A tyrosine on a helix of TusB, a sulfurtransferase complex subunit from Gammaproteobacteria, is the landmark of our target site. Acidic side chains lie near it, and the site extends along the helix to the protein's last strand.

The target reads: MDNATLHLVQQSASASSALRDCLASCQPADPIVLMHDAVYAALYKPADNEFYALRPDLEERGLLDRIDKAIHVIDYPDLVALSDRYRHNLSWF

Our binder starts as this nanobody: QVQLQESGGGLVQAGGSLRLSCAASGSTSSILIMGWYRQAPGKEREFVAGISSRGSTSYADSVKGRFTISRDNDTVYLQMNSLKPEDTAVYYCAALRTLSGSSGYTKVYWGQGTQVTVSS

The two are predicted to dock like this:
Amino acid sequence: MDNATLHLVQQSASASSALRDCLASCQPADPIVLMHDAVYAALYKPADNEFYALRPDLEERGLLDRIDKAIHVIDYPDLVALSDRYRHNLSWF
Amino acid sequence: QVQLQESGGGLVQAGGSLRLSCAASGSTSSILIMGWYRQAPGKEREFVAGISSRGSTSYADSVKGRFTISRDNDTVYLQMNSLKPEDTAVYYCAALRTLSGSSGYTKVYWGQGTQVTVSS
Repeated sequence: MDNATLHLVQQSASASSALRDCLASCQPADPIVLMHDAVYAALYKPADNEFYALRPDLEERGLLDRIDKAIHVIDYPDLVALSDRYRHNLSWF
Repeated sequence: QVQLQESGGGLVQAGGSLRLSCAASGSTSSILIMGWYRQAPGKEREFVAGISSRGSTSYADSVKGRFTISRDNDTVYLQMNSLKPEDTAVYYCAALRTLSGSSGYTKVYWGQGTQVTVSS
């Protein structure tokens, strides 16, 4: 069981403050998952945290070939595994 | 709390079809994704298919083109066509849910499983 917090961000920076608030409150060891329109942040890496972006959301938006290479592309089973791995999970939307 | 109930399993000849259902009940409004996993005797449980609250889907390579996941409200379906003996397994429904509002706690729920047996 990992003591870091897993953060799930579900809105783009243009649509809400979700990503900004997440980054202001997270610890350096906290992993961040980009979902839905938040996957547009995968075009660049806004912080040194481990970033994950969902493949289905990237594919629907035509982003899969354009993401920052440091960002991990994951599918739903990986998200389930991450959610089980971390004791604390926060959703930002 | 979320409860998941699978149904639709059974015995079918190779090349045949089955449709699995998973009904979610309880606190279902915050479900982010639902999906199907399967476990054959002596093997690790493996992902089969998933669907998000917004309808995006994903499939394991071994089932692409043969299986279709779909959703109607809080019930998720897995249409399984062109079944092969290697599809024989217990199929489990799973749901990933946040437990509170905008800044929430996330949890995974599992069903009890339904047996699918494909005879040659």

All structures and outcomes here are computed predictions, untested in the laboratory. Numbering is sequential along each chain, without an antibody scheme.

That tyrosine, TusB's Y76, is surrounded by binder residues I33, F47, S56 and S58, while CDR3 runs beside target N89 to S91. Each nanobody mutant is compared with the baseline, the best design so far.

What does L96R do in CDR3? Computed binding goes down sharply. Leucine rests against target L79, whereas arginine leaves no reliably modelled complex, probably because a long, charged side chain suits this greasy spot poorly.

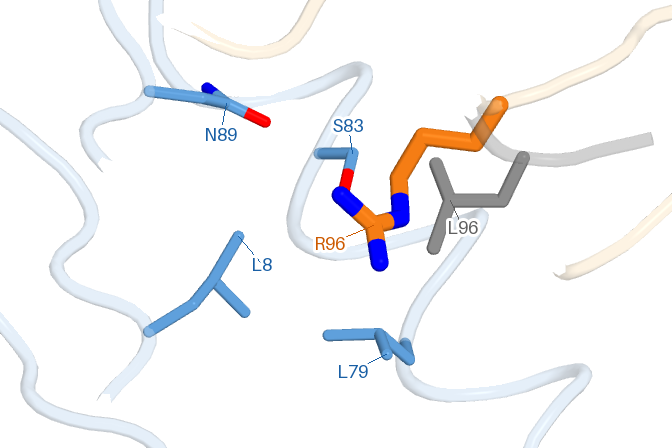
L96R near target L79 and S83, with the old side chain gray, the new one orange and target residues blue. Throughout, dashed lines are the polar contacts of just the one model drawn; the text follows the consensus of the predictions, so the two can differ.

How about S53F in CDR2 with G101A and T106L in CDR3? The set is predicted to be harmless, but the baseline stays. L106 keeps threonine's contacts with target S83 and N89, reaches L8 and adds a backbone hydrogen bond to N89. However, F53 and A101 engage little, and binder Y37 loses target P77.

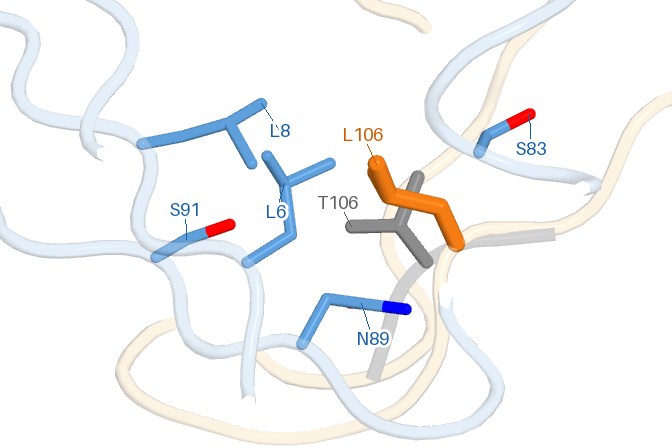
T106L among target L8, S83 and N89.

What follows from V108T, which trades a CDR3 methyl for a hydroxyl? Computed binding goes up, and this becomes the baseline. Both side chains lean on target V80, so the contacts don't explain the gain, though a hydroxyl may suit the nearby polar S83 and D84.

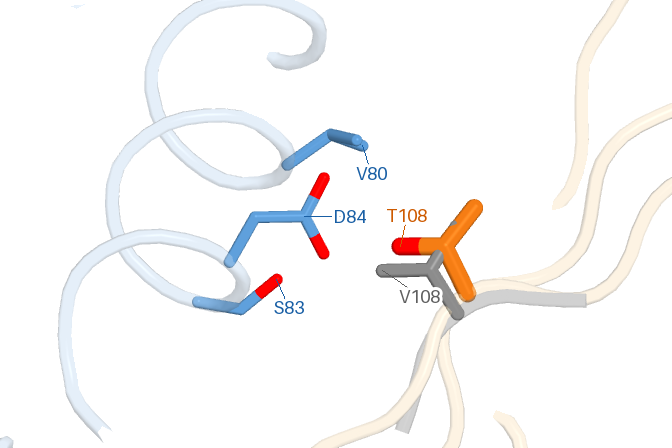
V108T beside target V80, S83 and D84.

And the reverse swap elsewhere in CDR3, T98V? The modelled interaction is essentially unchanged, so threonine stays. Either residue only grazes target S91, and binder S100 loses target F93 at no evident cost.

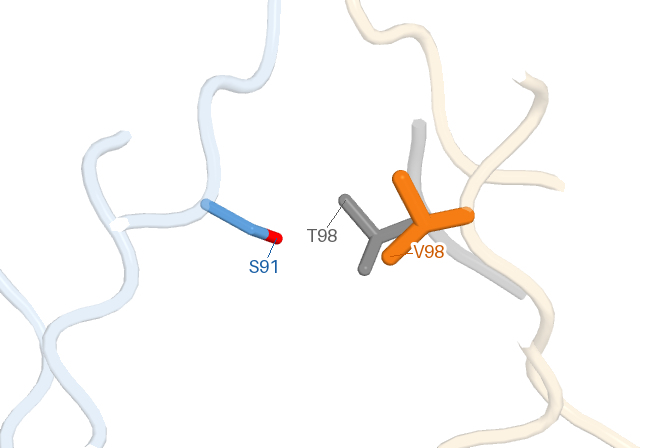
T98V beside target S91.

Suppose we combine T57I, L99H and T108E? This is expected to hurt badly, and the binder has no dependable placement. T57 and L99 were marginal contacts, while T108 lay against target V80. Glutamate there might be repelled by target D84, but its effect isn't isolated.

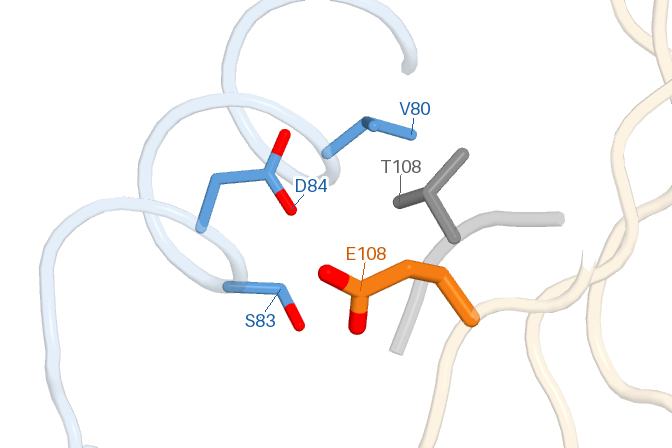
T108E near target V80 and D84.

What does CDR2 make of S58H? The modelled interaction gets far weaker, with no convincing arrangement left. Serine hydrogen-bonds to target D75 while tucked against Y76, and a rigid ring plausibly cannot fit the same way.

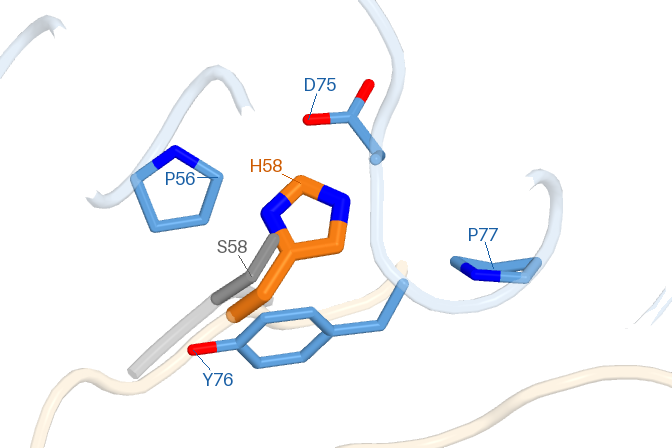
S58H beside target D75 and Y76.

What if T106L comes with S52V and S53T? Computed binding falls steeply, and the complex becomes uncertain. Both serines skimmed target H36, and S52 also brushed target Y76. Since T106L and a large residue at 53 were tolerated earlier, suspicion falls on branching at 52.

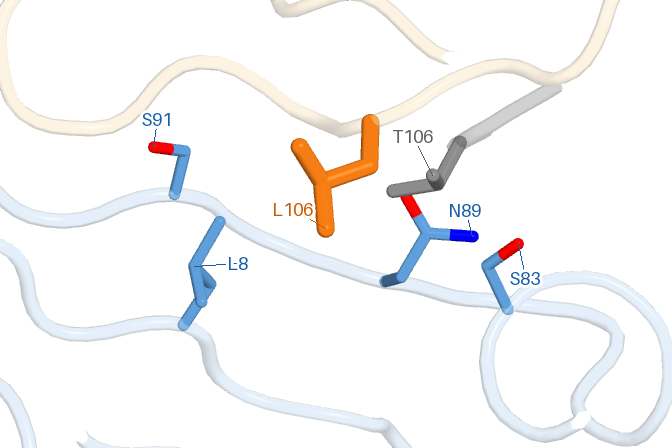
T106L near target S83, N89 and S91.

How do I51V, S58G and S103D fare together? They are expected to reduce affinity. Positions 51 and 103 remain peripheral, but glycine gives up the hydrogen bond to target D75 and most contact with Y76, a likely cost. Binder Y37 also leaves target P77.

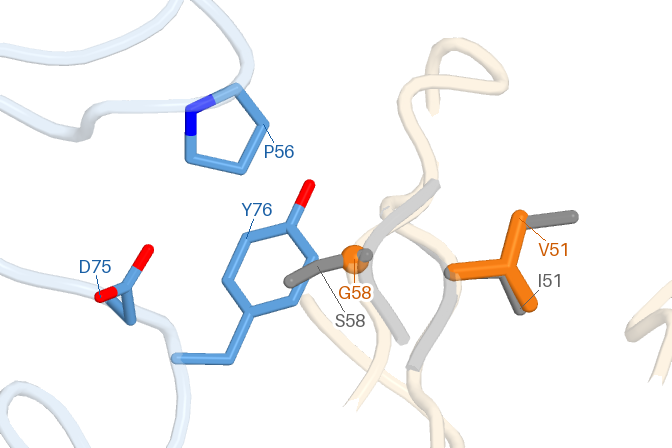
S58G and I51V with target P56, D75 and Y76.

What about S103P, Y105E and T106S, all in CDR3? The modelled interaction gets much stronger, and all three enter the baseline. Proline settles against target L90 and W92, where serine made little contact. S106 pairs its backbone with target N89 and hydrogen-bonds to S91, while binder T98 and S102 gain target F93. This closer fit along the strand apparently outweighs the losses, including Y105's contact with target R87 and T108's with target V80. No single mutation can claim the credit.

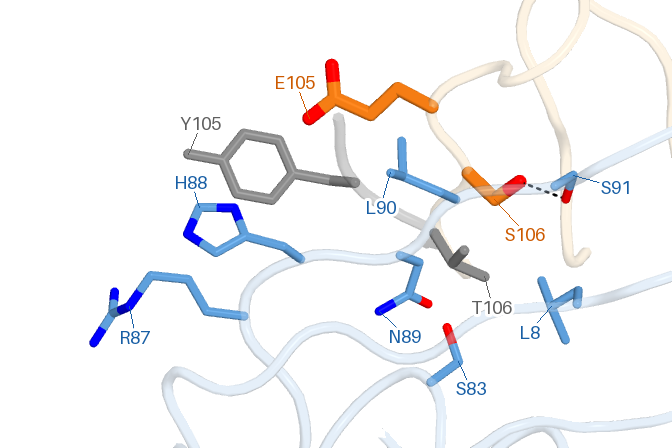
T106S and Y105E along target R87 to S91.

Where do I51V, S52A and E105N take us? They are predicted to be very harmful, leaving no trustworthy complex. All three original residues touched TusB only lightly, so their contacts don't explain the drop.

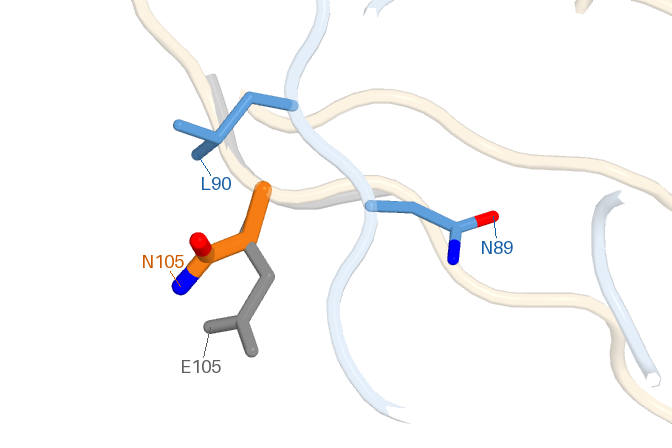
E105N beside target N89 and L90.

What happens with a mutation in each CDR, L32S, R54N and T98S? Computed binding drops a long way. S32 abandons leucine's contacts with target Q10 and F93, and N54 scarcely reaches target H36, where arginine rested. S98 gains a hydrogen bond to target S91, but it and binder S102 lose target F93. The shorter side chains seem to sacrifice too much packing.

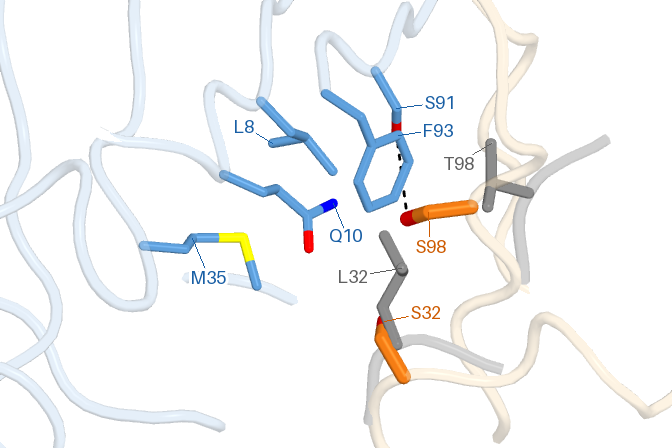
T98S and L32S near target Q10, S91 and F93.

How does CDR3 respond to G101L, E105L and S106N? The modelled interaction gets weaker. Neither leucine finds a lasting partner. N106 hydrogen-bonds to target N89 but lacks serine's backbone pairing, and binder T98 and S102 release target F93, suggesting a looser fit along the strand.

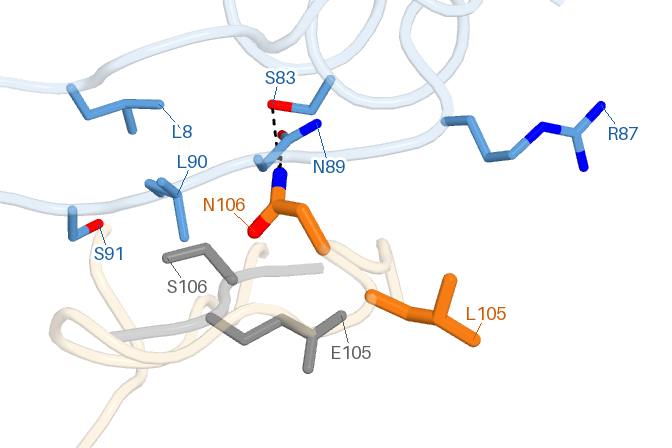
S106N and E105L near target N89, L90 and S91.

What would I51Y do in CDR2? It is expected to reduce affinity greatly, and no clear binding geometry emerges. Isoleucine hardly meets target Y76, so the bulky ring may instead disturb the binder's own loop.

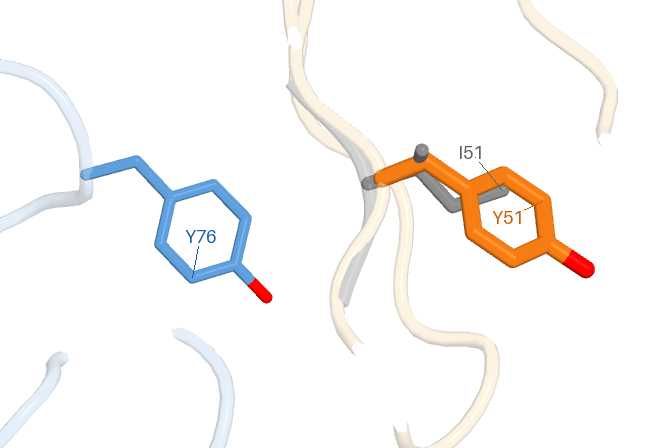
I51Y laid onto the earlier design's pose, near target Y76.

And R54F, T57V and S58N in the same loop? Computed binding holds level, and the baseline stands. Phenylalanine takes over arginine's contact with target H36, and V57 stays peripheral. N58 loses the hydrogen bond to target D75 but makes one to Y76's backbone, perhaps a fair exchange.

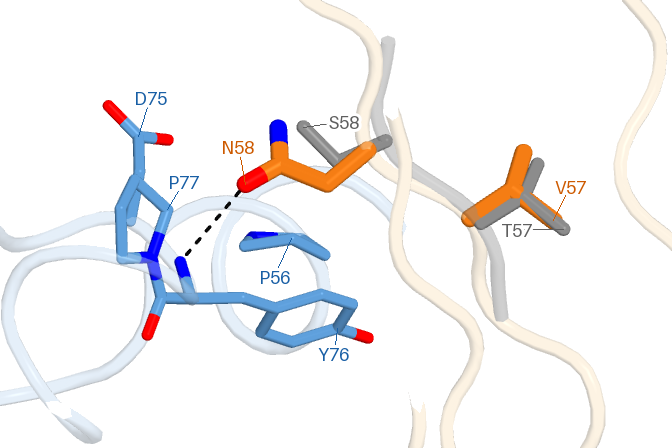
S58N and T57V with target P56, D75 and Y76.

What comes of S56D, S58G and S102R? They are predicted to be strongly harmful. R102 adds contacts with target S17 and A18, but CDR2 loses its hydrogen bonds to target E60, D75 and Y76, and binder F47 slips off that tyrosine. Aspartate near the acidic E60 probably compounds the loss of the serines.

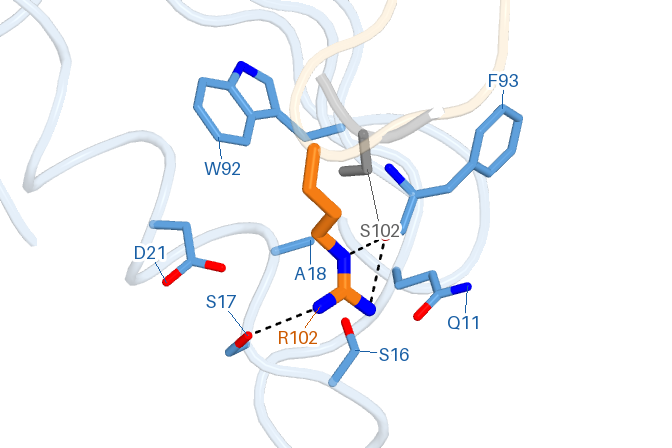
S102R near target S17, A18 and F93.

What does S52L do alone? Computed binding plunges, and the model cannot place the binder reliably. Serine sits at the fringe of target H36 and Y76. Crowding is possible, but mutants carrying valine or even alanine also fare badly, so the hydroxyl may help shape CDR2.

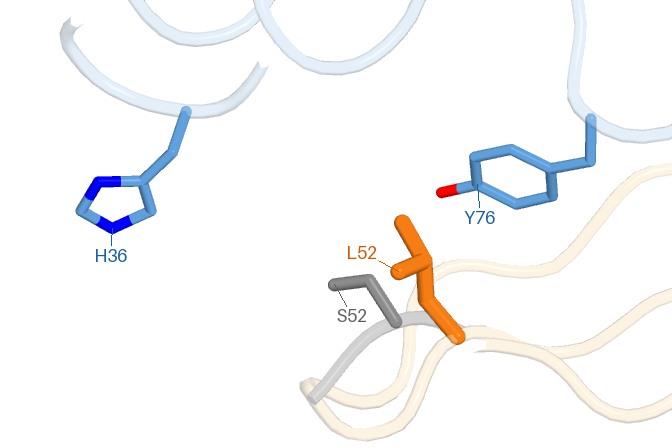
S52L near target H36 and Y76.

How about T57V by itself? It is predicted to be harmless, though not helpful, and isn't kept. These similarly shaped residues both merely brush target Y76, so this hydroxyl seems dispensable.

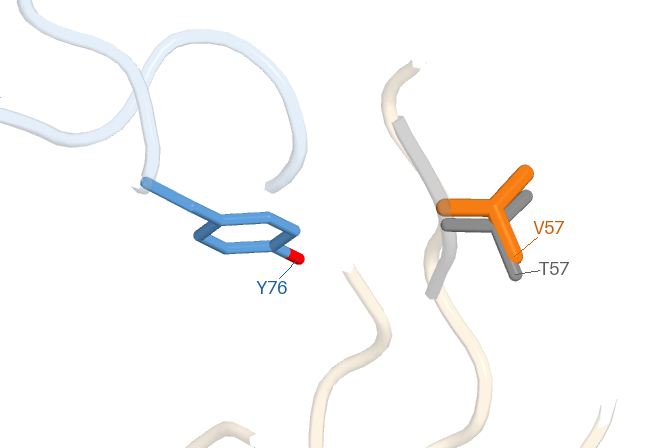
T57V beside target Y76.

What is the effect of S106G? It is expected to hurt. The binder shifts, losing the backbone pairing with target N89 and the hydrogen bond to S91, while its T98 and S102 leave target F93. Glycine lacks the hydroxyl and adds flexibility, so serine probably holds CDR3 in register.

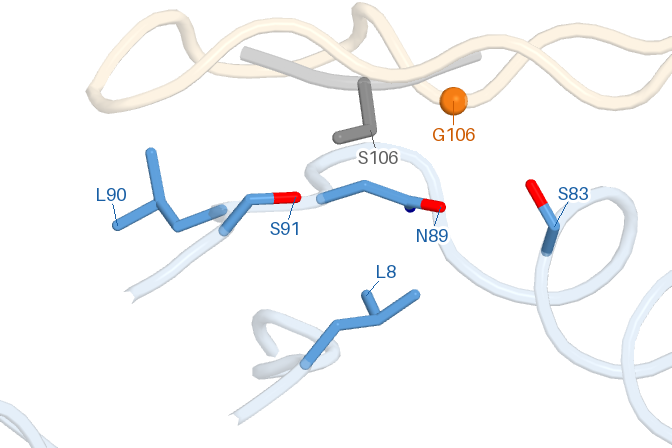
S106G near target S83, N89 and S91.

The best design overall carries S103P, Y105E, S106 in place of threonine, and V108T, and its predicted binding is far stronger than at the start: QVQLQESGGGLVQAGGSLRLSCAASGSTSSILIMGWYRQAPGKEREFVAGISSRGSTSYADSVKGRFTISRDNDTVYLQMNSLKPEDTAVYYCAALRTLSGSPGESKTYWGQGTQVTVSS

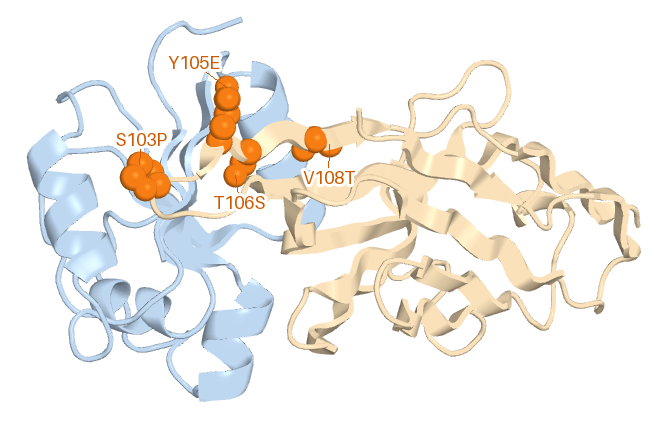
The final complex, with the target pale blue, the binder pale orange and the changed side chains as orange spheres.

So what does TusB want from a binder? Around its Y76, P77 and L79, the predictions favor hydrophobic and aromatic cover from binder I33, Y37, F47 and L96. They also favor compact hydrogen-bonding residues in CDR2: S56 for target E60, and S58 for target D75, although asparagine at 58 is tolerated in one combination.

Along the target's last strand, they favor a close-lying CDR3, with P103 against target L90 and W92, and G104 and S106 pairing backbones with target S91 and N89. Binder L32, T98 and S102 enclose target F93, and the small, polar T108 ends up hydrogen-bonded to target S83.

The predictions argue against arginine at binder position 96, bulky replacements at 51, 52 or 58, and glycine at 106. Less certainly, because the evidence comes from combined mutations, they also discourage acids at 56 or 108 and glycine at 58.